# Interface mutations in an antibody Fv against a Streptomyces SH3 domain-containing protein

The site on this Streptomyces SH3 domain-containing protein posed a mixed chemical problem. Its strands and its glycine- and proline-containing loops presented backbone groups, tyrosine rings and charges of both signs, all of which a binder had to accommodate together. All structures and outcomes were computed rather than determined by experiment.

Target sequence: MAVKYYPVAPGYRLNVRSGPSTQYPVVRVLSEGATVPVHCQKPGEWVTGPYGTTRIWDSIAPGQYVSDAYVRTGSDDYVAPRCA

Starting Fv: VH: QVQLVESGGGVVRPGRSLRLSCAASGFTFSSYAMNWVRQAPGKGLEWVAYISYDGNVKYYRDSVKGRFTISRDDSKNTLYLQMNSLRTEDTAVYYCARGMLLDVGGAWGSRSMDVWGLGTTVTVSS VL: DIVMTQSPLSLSVTPGEPASISCRSSQSLGNGKPISPLDWYLQKPGHSPQLLIYLVSNRFSGVPDRFSGSGSGTEYTLKISRVEAEDVGVYYCMQGVEPEATFGQGTKLEIK

Backbone model:
């Protein structure tokens, strides 16, 4: 099944964390205009961003999570499988 | 003190070109996204264009795409708007506006505009 | 393109009384993501616009605490708890979620 890519909110540089909360270290920062592969999603810390308030976090690679509040998925529900 | 000063406005006929400049001072220009916003006489605010801090992302309102080009020269602390094929509906005061830089935990940046210039007037008439 | 609709378009207020301005967006992003980042700007007569509220409810530096913002989904509100003479001007909401940012049409606030 092909992984779907989604754009990051216009105007933002997005922190990629090692886990699904802002308590986990930032492992890299995505530049403006980035798109991310959403492999799976899981609940974590509540984050308010340009796409609303959500506890959904997107796994974009092994050990790499971004808050769904900054990712334009077109839905405030899950759009990928739940992470294991 | 943070300041933005626009220049380059004037009166031109339809189909002509103008280049607007916005001189920035009092802050690290290269760290901030920048915007142009216009206001036709007696009308409301209308966003025109955006450029990211590094110049790699540019957005335009649909009505100016292909005619206007936003650019920046960080060595001169200057934002530009090249306006080609001007139309009467482009008549407005043009404001330069700095994108507010927020660190909001999950990301940093914003589309909010925290510092505005005084504007420069562009009149396009026959 | 997201249309931002302000209500009312004009408001006349006695000094010391509250005022409320609403802003409604024409659509949510991609069927179900609400638009949450809403700014409020004030343009006083003869002046450039100034930022009042960013990201729905955050007061910008130097903005008096009589200004507050709230809302979610497609509906957002700016409230002034006690209007003063210096609050006269045109208030604009703006969304910056899409590549093309859009302002509301403005609400003119006047003193009775």
């Amino acid at each position: 099944m092909a992984v779907k890519y989604y754009p990051v909110a216009p105007g933002y540089r997005l922190n990629v964390r090692s886990g699904p909360s802002t308590q986990y270290p930032v492992v890299r920062v995505l530049s403006e205009g980035a798109t991310v592969p959403v492999h799976c999603q899981k609940p974590g810390e509540w984050v308010t961003g340009p796409y609303g308030t959500t506890r959904i976090w997107d796994s974009i690679a092994p050990g790499q999570y971004v808050s769904d509040a900054y990712v334009r998925t077109g839905s405030d529900d899950y759009v990928a499988p739940r992470c294991a | 003190q943070v300041q933005l000063v626009e220049s380059g406005g004037g009166v031109v006929r339809p189909g002509r070109s103008l280049r607007l400049s916005c001189a920035a001072s009092g802050f690290t220009f290269s760290s901030y996204a920048m915007n142009w916003v216009r206001q036709a006489p007696g009308k409301g605010l209308e966003w025109v264009a955006y450029i990211s801090y590094d110049g790699n992302v540019k957005y335009y309102r649909d009505s100016v795409k292909g005619r206007f080009t936003i650019s920046r020269d960080d060595s001169k602390n200057t934002l530009y708007l090249q306006m080609n094929s001007l139309r009467t509906e482009d008549t407005a005061v043009y404001y330069c506006a700095r994108g507010m830089l927020l660190d909001v935990g999950g990301a940093w940046g914003s589309r909010s505009m925290d510092v505005w210039g005084l504007g420069t007037t562009v009149t396009v008439s026959s | 393109d997201i249309v931002m609709t302000q209500s009312p378009l004009s408001l006349s207020v006695t000094p010391g009384e509250p005022a409320s301005i609403s802003c409604r967006s024409s659509q949510s992003l991609g069927n179900g993501k609400p638009i949450s980042p809403l700014d409020w700007y004030l343009q006083k007569p003869g002046h450039s616009p100034q930022l009042l509220i960013y990201l729905v409810s955050n007061r910008f530096s130097g903005v008096p605490d009589r200004f507050s913002g709230s809302g979610s989904g497609t509906e957002y509100t700016l409230k002034i708890s006690r209007v003063e003479a210096e609050d006269v001007g045109v208030y604009y909401c703006m969304q910056g979620v899409e590549p093309e940012a859009t302002f509301g049409q403005g609400t003119k606030l006047e003193i009775k």

Binder residues are marked HC (heavy chain) or LC (light chain) and numbered sequentially along each chain; unmarked residues belong to the target. In the starting model, CDR-H3 formed backbone hydrogen bonds with Gly11, Arg13 and Asn15, CDR-H2 engaged Glu32, CDR-L1 lay against Pro50 and Asp76, and CDR-L3 paired with Arg72. Each mutant was built on and compared with the best design so far, called the reference.

## HC Tyr50 to Phe and LC Val97 to Tyr

With these mutations, predicted binding went down. HC Tyr50 had hydrogen-bonded to Glu32, while LC Val97 had only grazed Pro10 and Tyr51. The mutant could not be placed reliably on the target. Either the missing hydroxyl in CDR-H2 or the added bulk in CDR-L3 could have been responsible.

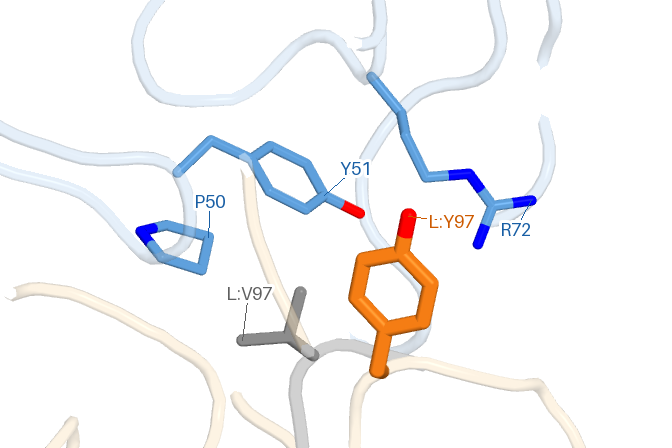
LC Val97 to Tyr near Pro50, Tyr51 and Arg72, with the old side chain gray, the new one orange and target residues blue. The close-ups each come from a single predicted structure, whose polar contacts are dashed; a bond that most other predictions lack is treated as absent in the text.

## HC Arg111 to Lys

This mutant's modelled interaction lost strength against the reference. The CDR-H3 arginine had rested against Pro10 and Gly11, whereas lysine gave no dependable complex. Since charge was conserved, the reach or flat face of the guanidinium group probably mattered.

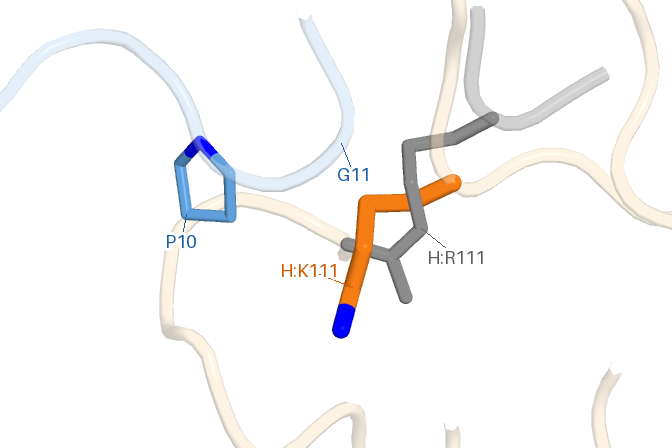
HC Arg111 to Lys beside target Pro10 and Gly11.

## LC Gly96 to Asp

For binding to the target, this mutation was predicted to be detrimental. The CDR-L3 glycine had marginal contact with Pro10, and the mutant's binding geometry was uncertain. There may have been little room for a charged side chain.

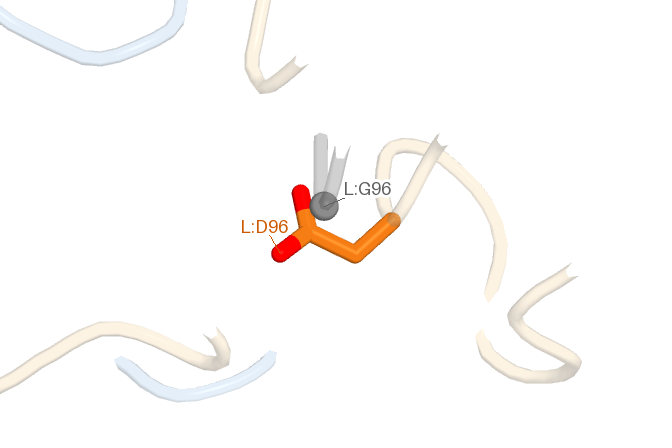
LC Gly96 to Asp, with no target residue near enough to be drawn.

## LC Pro37 to Asn

Predicted binding went up with this CDR-L1 mutation, and the mutant became the reference. Asparagine kept the proline's packing against Pro50, while HC Ser110 gained contact with Tyr12. Releasing proline's backbone constraint may have let the neighbouring loops settle more favorably.

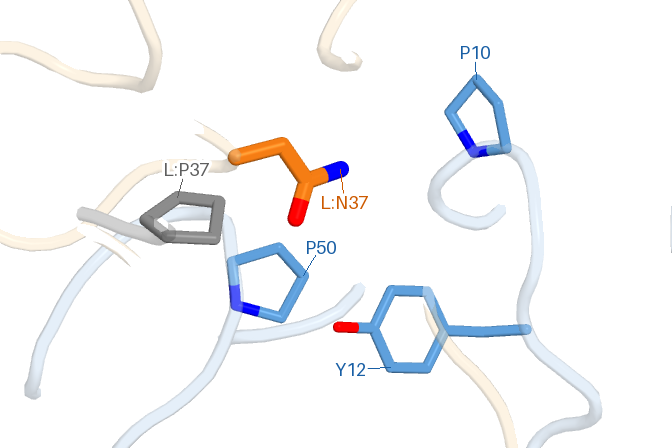
LC Pro37 to Asn with target Pro10, Tyr12 and Pro50.

## HC Ala107 to Asn and LC Leu29 to Ser

The computed interaction gained strength over the reference, and both mutations were carried forward. HC Asn107 retained alanine's contacts with Leu14 and Tyr70, gave up Tyr12, and added a hydrogen bond to the Asn15 backbone. Nearby, HC Gly105 lost its bonds to Asn15 and Arg17, HC Gly106 altered its bonding to Asn15, and the HC Val104 backbone bonded to Tyr70.

Neither residue at LC position 29 touched the target consistently, although LC Lys33 gained a hydrogen bond to Thr73. An amide plausibly suited the exposed strand backbone, but the two contributions were not separated.

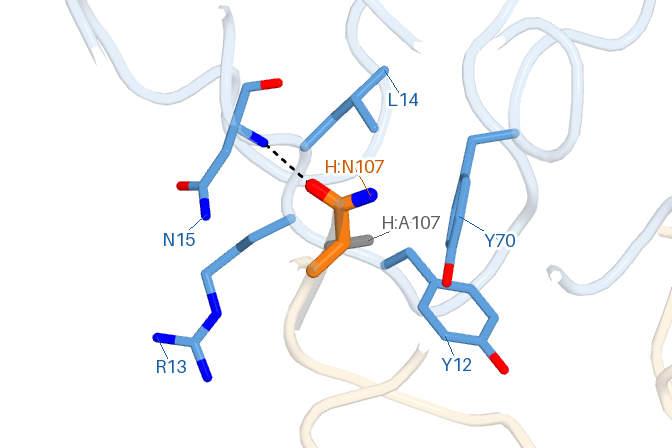
HC Ala107 to Asn among target Tyr12, Arg13, Leu14, Asn15 and Tyr70.

## LC Ser36 to Gln

This mutation was strongly beneficial for predicted binding and joined the reference. Serine had packed against Pro50 and made hydrogen bonds to the Pro50 and Gly52 backbones. Glutamine gave up those bonds and lay along Thr48, Gly49, Pro50 and Gly52.

Elsewhere, LC Ser29 met Tyr51, LC Lys33 met Asp76, and LC Asn37 hydrogen-bonded to Tyr12, while LC Pro34 left Asp76 and LC Val97 lost a backbone bond to Tyr51. Broader coverage of the glycine-rich target loop apparently outweighed the losses.

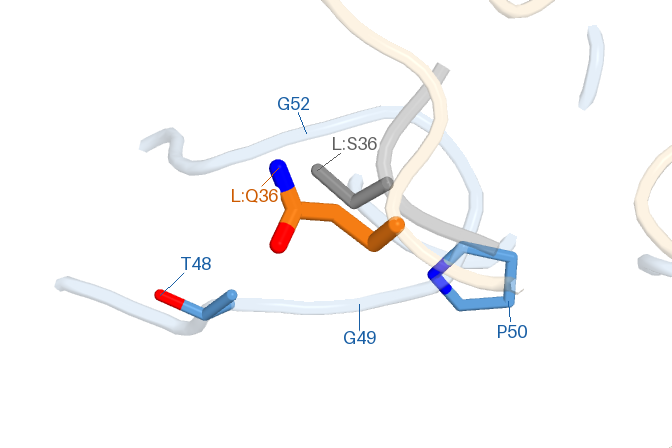
LC Ser36 to Gln with target Thr48, Gly49, Pro50 and Gly52.

## HC Val104 to Ile and LC Asn31 to Arg

With this pair, predicted binding fell sharply. HC Ile104 preserved valine's Tyr12 packing and backbone bond to Tyr70. LC Asn31 had skirted Arg72 and Gly74; its replacement brought positive charge close to Arg72, and LC Ser29 lost contact with Tyr51. Repulsion may have contributed, although this mutant alone could not apportion the loss.

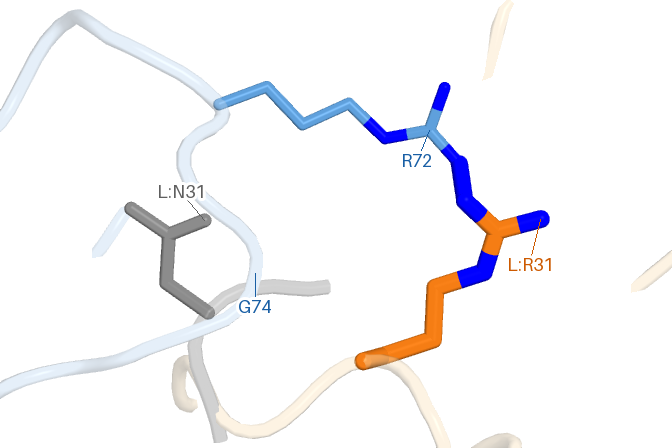
LC Asn31 to Arg near target Arg72 and Gly74, with the old binder superposed on the new pose.

## HC Asn107 to Trp and HC Arg111 to Trp

The modelled interaction was far weaker than that of the reference. HC Asn107 had engaged Leu14, Asn15 and Tyr70, and HC Arg111 had covered Pro10 and Gly11. No reliable arrangement emerged for the mutant, suggesting that CDR-H3 could not accommodate one or both indole rings.

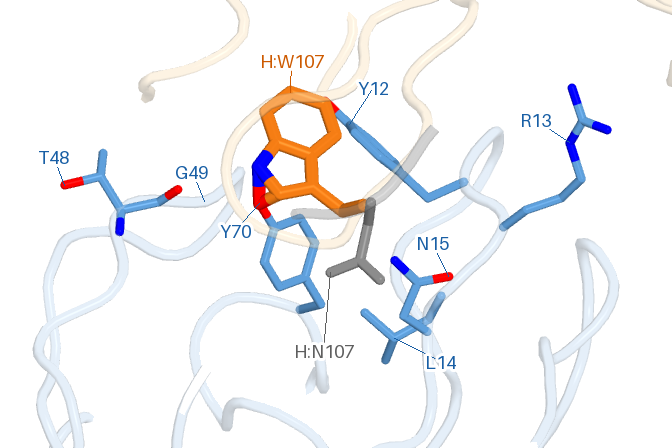
HC Asn107 to Trp with target Tyr12 through Asn15, Thr48, Gly49 and Tyr70.

## LC Val97 to Leu

For predicted binding, this mutation was detrimental. Leucine kept valine's contact with Pro50 and also reached Tyr51, so the contacts did not explain the decline.

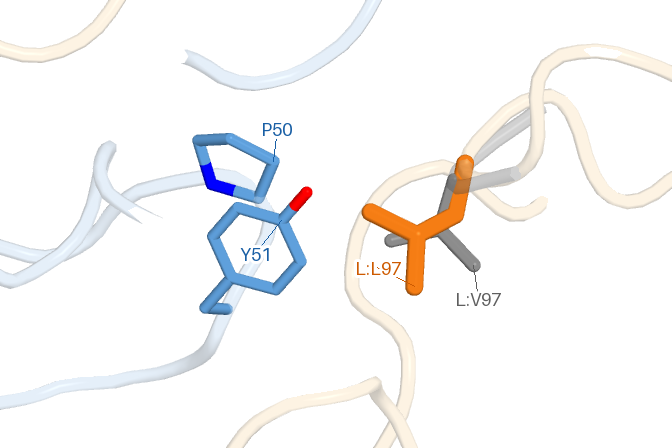
LC Val97 to Leu beside target Pro50 and Tyr51.

## HC Ser110 to Pro

Computed binding dropped steeply with this mutation. Serine had formed a main-chain hydrogen bond with Gly11; proline merely brushed Tyr12, although LC Asn37 gained packing there. Proline lacks an amide hydrogen and restricts the backbone, either of which could have disrupted the pairing.

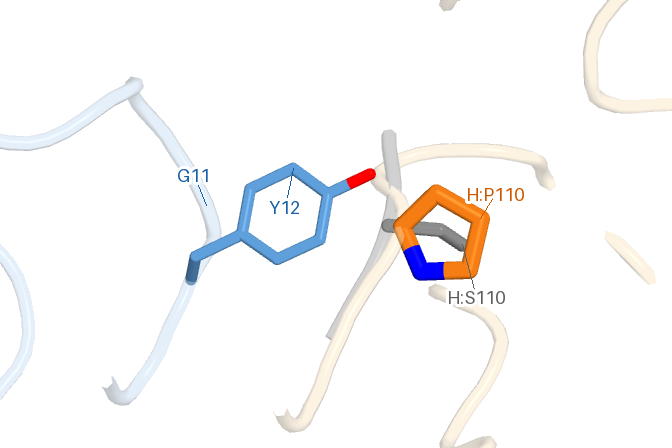
HC Ser110 to Pro beside target Gly11 and Tyr12.

## LC Gln36 to Arg

The predicted interaction lost strength against the reference. Arginine retained Pro50 and Gly52 and restored the backbone bond to Pro50, but no longer covered Thr48 or Gly49. LC Ser29 also left Tyr51, while HC Tyr50 gained packing against Glu32. As with serine, the backbone bond seemed a poor exchange for glutamine's wider coverage.

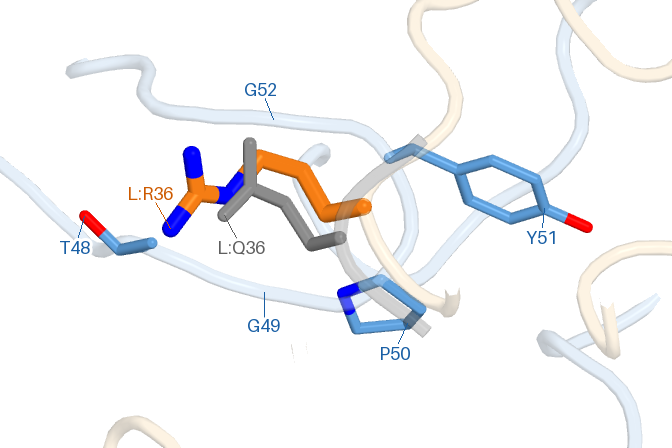
LC Gln36 to Arg along target Thr48 through Gly52.

## HC Ser110 to Ile

This mutation was detrimental to modelled binding. Isoleucine packed against Tyr12 but lost the main-chain bond with Gly11. Proline had lost the same bond, suggesting that it was worth more than added hydrophobic contact.

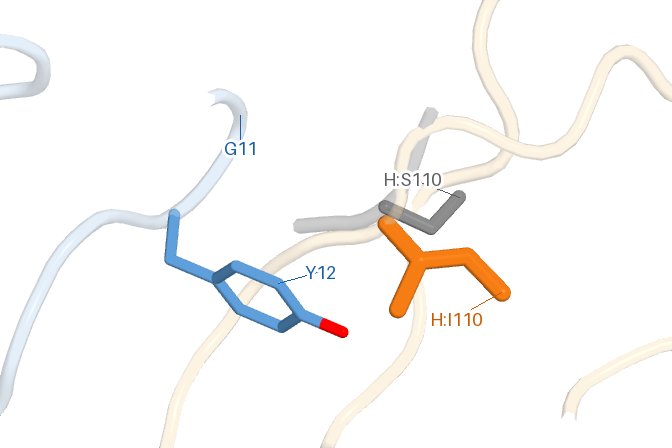
HC Ser110 to Ile beside target Gly11 and Tyr12.

## LC Lys33 to Ser and LC Val97 to Pro

Predicted binding went down greatly with this pair. LC Lys33 had lain against Tyr51 and Asp76, whereas serine only hydrogen-bonded to the Tyr51 backbone. LC Pro97 replaced valine's Pro50 packing with glancing contacts to Pro10, Pro50 and Tyr51. Reduced packing at either position, or loss of positive charge near Asp76, could have contributed.

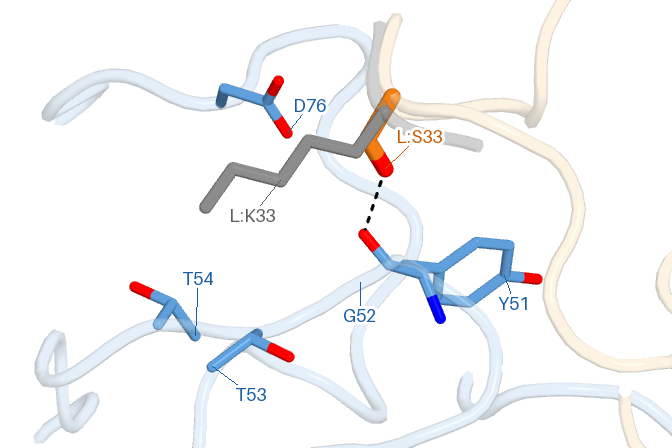
LC Lys33 to Ser with target Tyr51 through Thr54 and Asp76.

## LC Gly30 to Leu

This mutant's computed interaction was much weaker than that of the reference. Glycine had sat loosely beside Arg72, Gly74 and Ser75, whereas leucine packed against Tyr51. LC Lys33 gained a bond to the Ser75 backbone but left Asp76, LC Ser29 left Tyr51, and LC Gln36 left Thr48. The new side chain appeared to disturb much of CDR-L1.

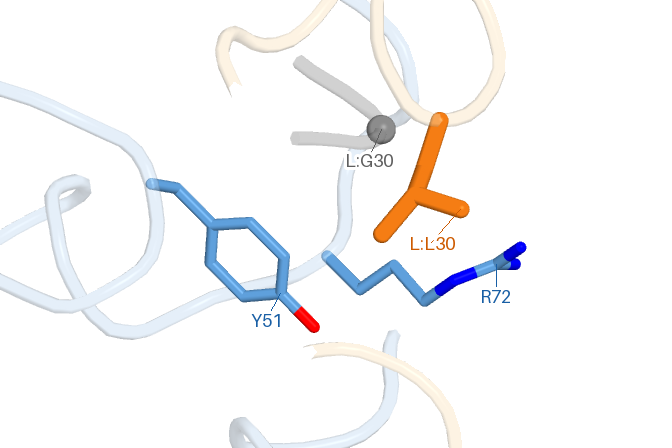
LC Gly30 to Leu near target Tyr51 and Arg72.

## HC Gly105 to Asn and LC Glu98 to Leu

Together, these mutations were highly detrimental to predicted binding. HC Asn105 extended glycine's faint contacts to Asn15 and Arg17 without forming a firm interaction. LC Leu98 abolished the salt bridge with Arg72, a plausible cause that was not tested separately.

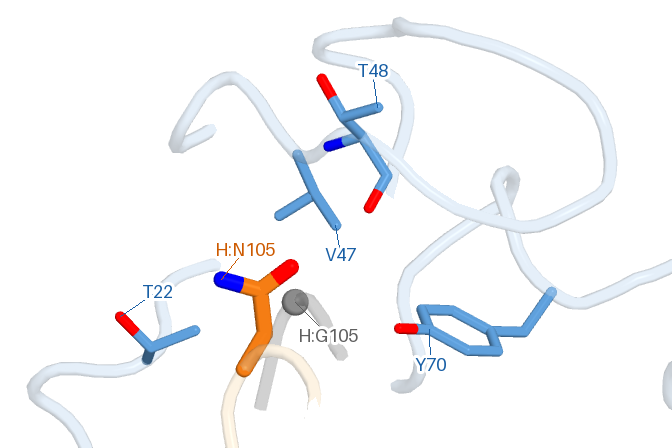
HC Gly105 to Asn among target Thr22, Val47, Thr48 and Tyr70.

## HC Gly109 to Tyr

With this mutation, modelled binding fell far below that of the reference. Glycine had lightly touched Gly11 and Tyr12. Tyrosine packed against Tyr12, HC Trp108 gained packing against Arg13, and HC Ser110 gained hydrogen bonds to Gly11 and Glu32, while LC Gln36 lost Thr48. The contacts poorly explained so large a decline; CDR-H3 may have needed glycine's conformational freedom.

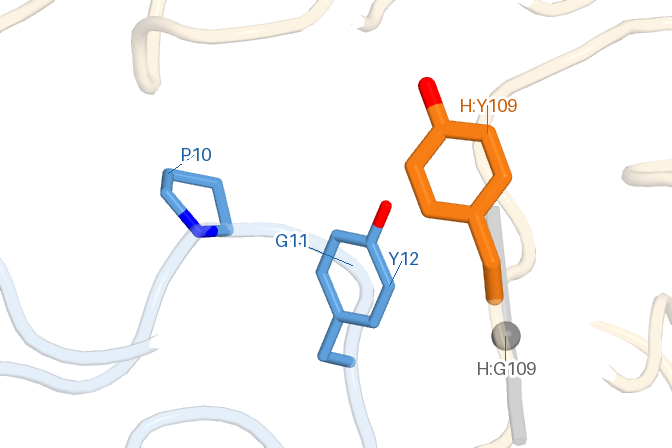
HC Gly109 to Tyr with target Pro10, Gly11 and Tyr12.

## LC Asn31 to Arg

The single mutant's predicted interaction lost strength against the reference. Where asparagine had grazed Arg72 and Gly74, arginine grazed Gly74, Ser75 and Asp76, perhaps avoiding the like charge without finding a firm partner. The loss was smaller than when HC Val104 to Ile accompanied it, implying that isoleucine had added a cost in that pair.

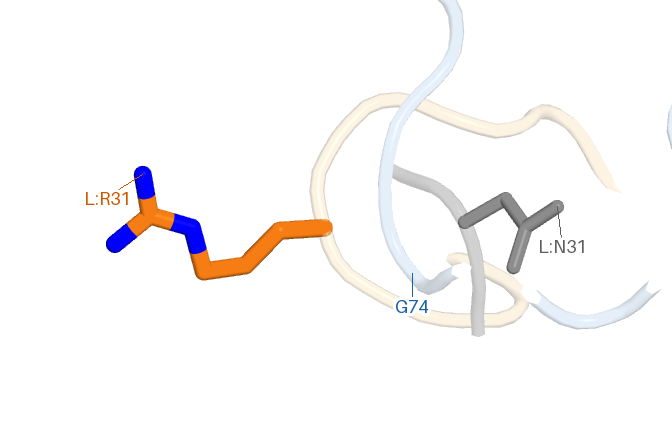
LC Asn31 to Arg near target Gly74, with the old binder superposed on the new pose.

## The final design and the target's preferences

The best design combined HC Ala107 to Asn with LC Leu29 to Ser, LC Ser36 to Gln and LC Pro37 to Asn. It was predicted to bind far better than the starting Fv, through a confidently modelled interface.

Final Fv: VH: QVQLVESGGGVVRPGRSLRLSCAASGFTFSSYAMNWVRQAPGKGLEWVAYISYDGNVKYYRDSVKGRFTISRDDSKNTLYLQMNSLRTEDTAVYYCARGMLLDVGGNWGSRSMDVWGLGTTVTVSS VL: DIVMTQSPLSLSVTPGEPASISCRSSQSSGNGKPIQNLDWYLQKPGHSPQLLIYLVSNRFSGVPDRFSGSGSGTEYTLKISRVEAEDVGVYYCMQGVEPEATFGQGTKLEIK

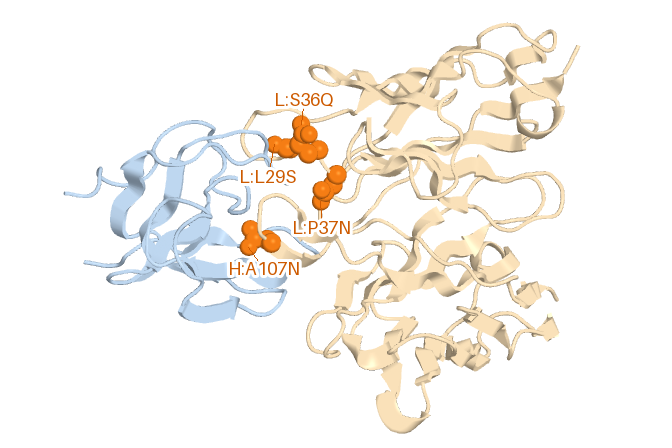
The final complex, with the target pale blue, the binder pale orange and side chains differing from the start as orange spheres.

The predictions favored a CDR-H3 that paired with the target backbone, through the main chains of HC Trp108 and HC Ser110 and the side-chain amide of HC Asn107, whose benefit was seen only together with LC Ser29. They also favored glycine at HC position 109 and arginine over lysine at HC position 111, against Pro10 and Gly11. In CDR-H2, HC Tyr50 supplied a hydrogen bond to Glu32.

In the light chain, the predictions favored neutral amides around Pro50: glutamine at LC position 36 to span the target loop, and asparagine at LC position 37 to reach Tyr12. Compact LC Val97 against Pro50, positive LC Lys33 near Asp76 and negative LC Glu98 opposite Arg72 supported this surface, although the charged residues were changed only in double mutants.

The predictions disfavored bulky or charged replacements for the loop glycines tested, arginine at LC position 31, and mutations that broke the backbone pairing with Gly11. Extra hydrophobic contact with Tyr12 or Tyr51 was not by itself enough to improve predicted binding.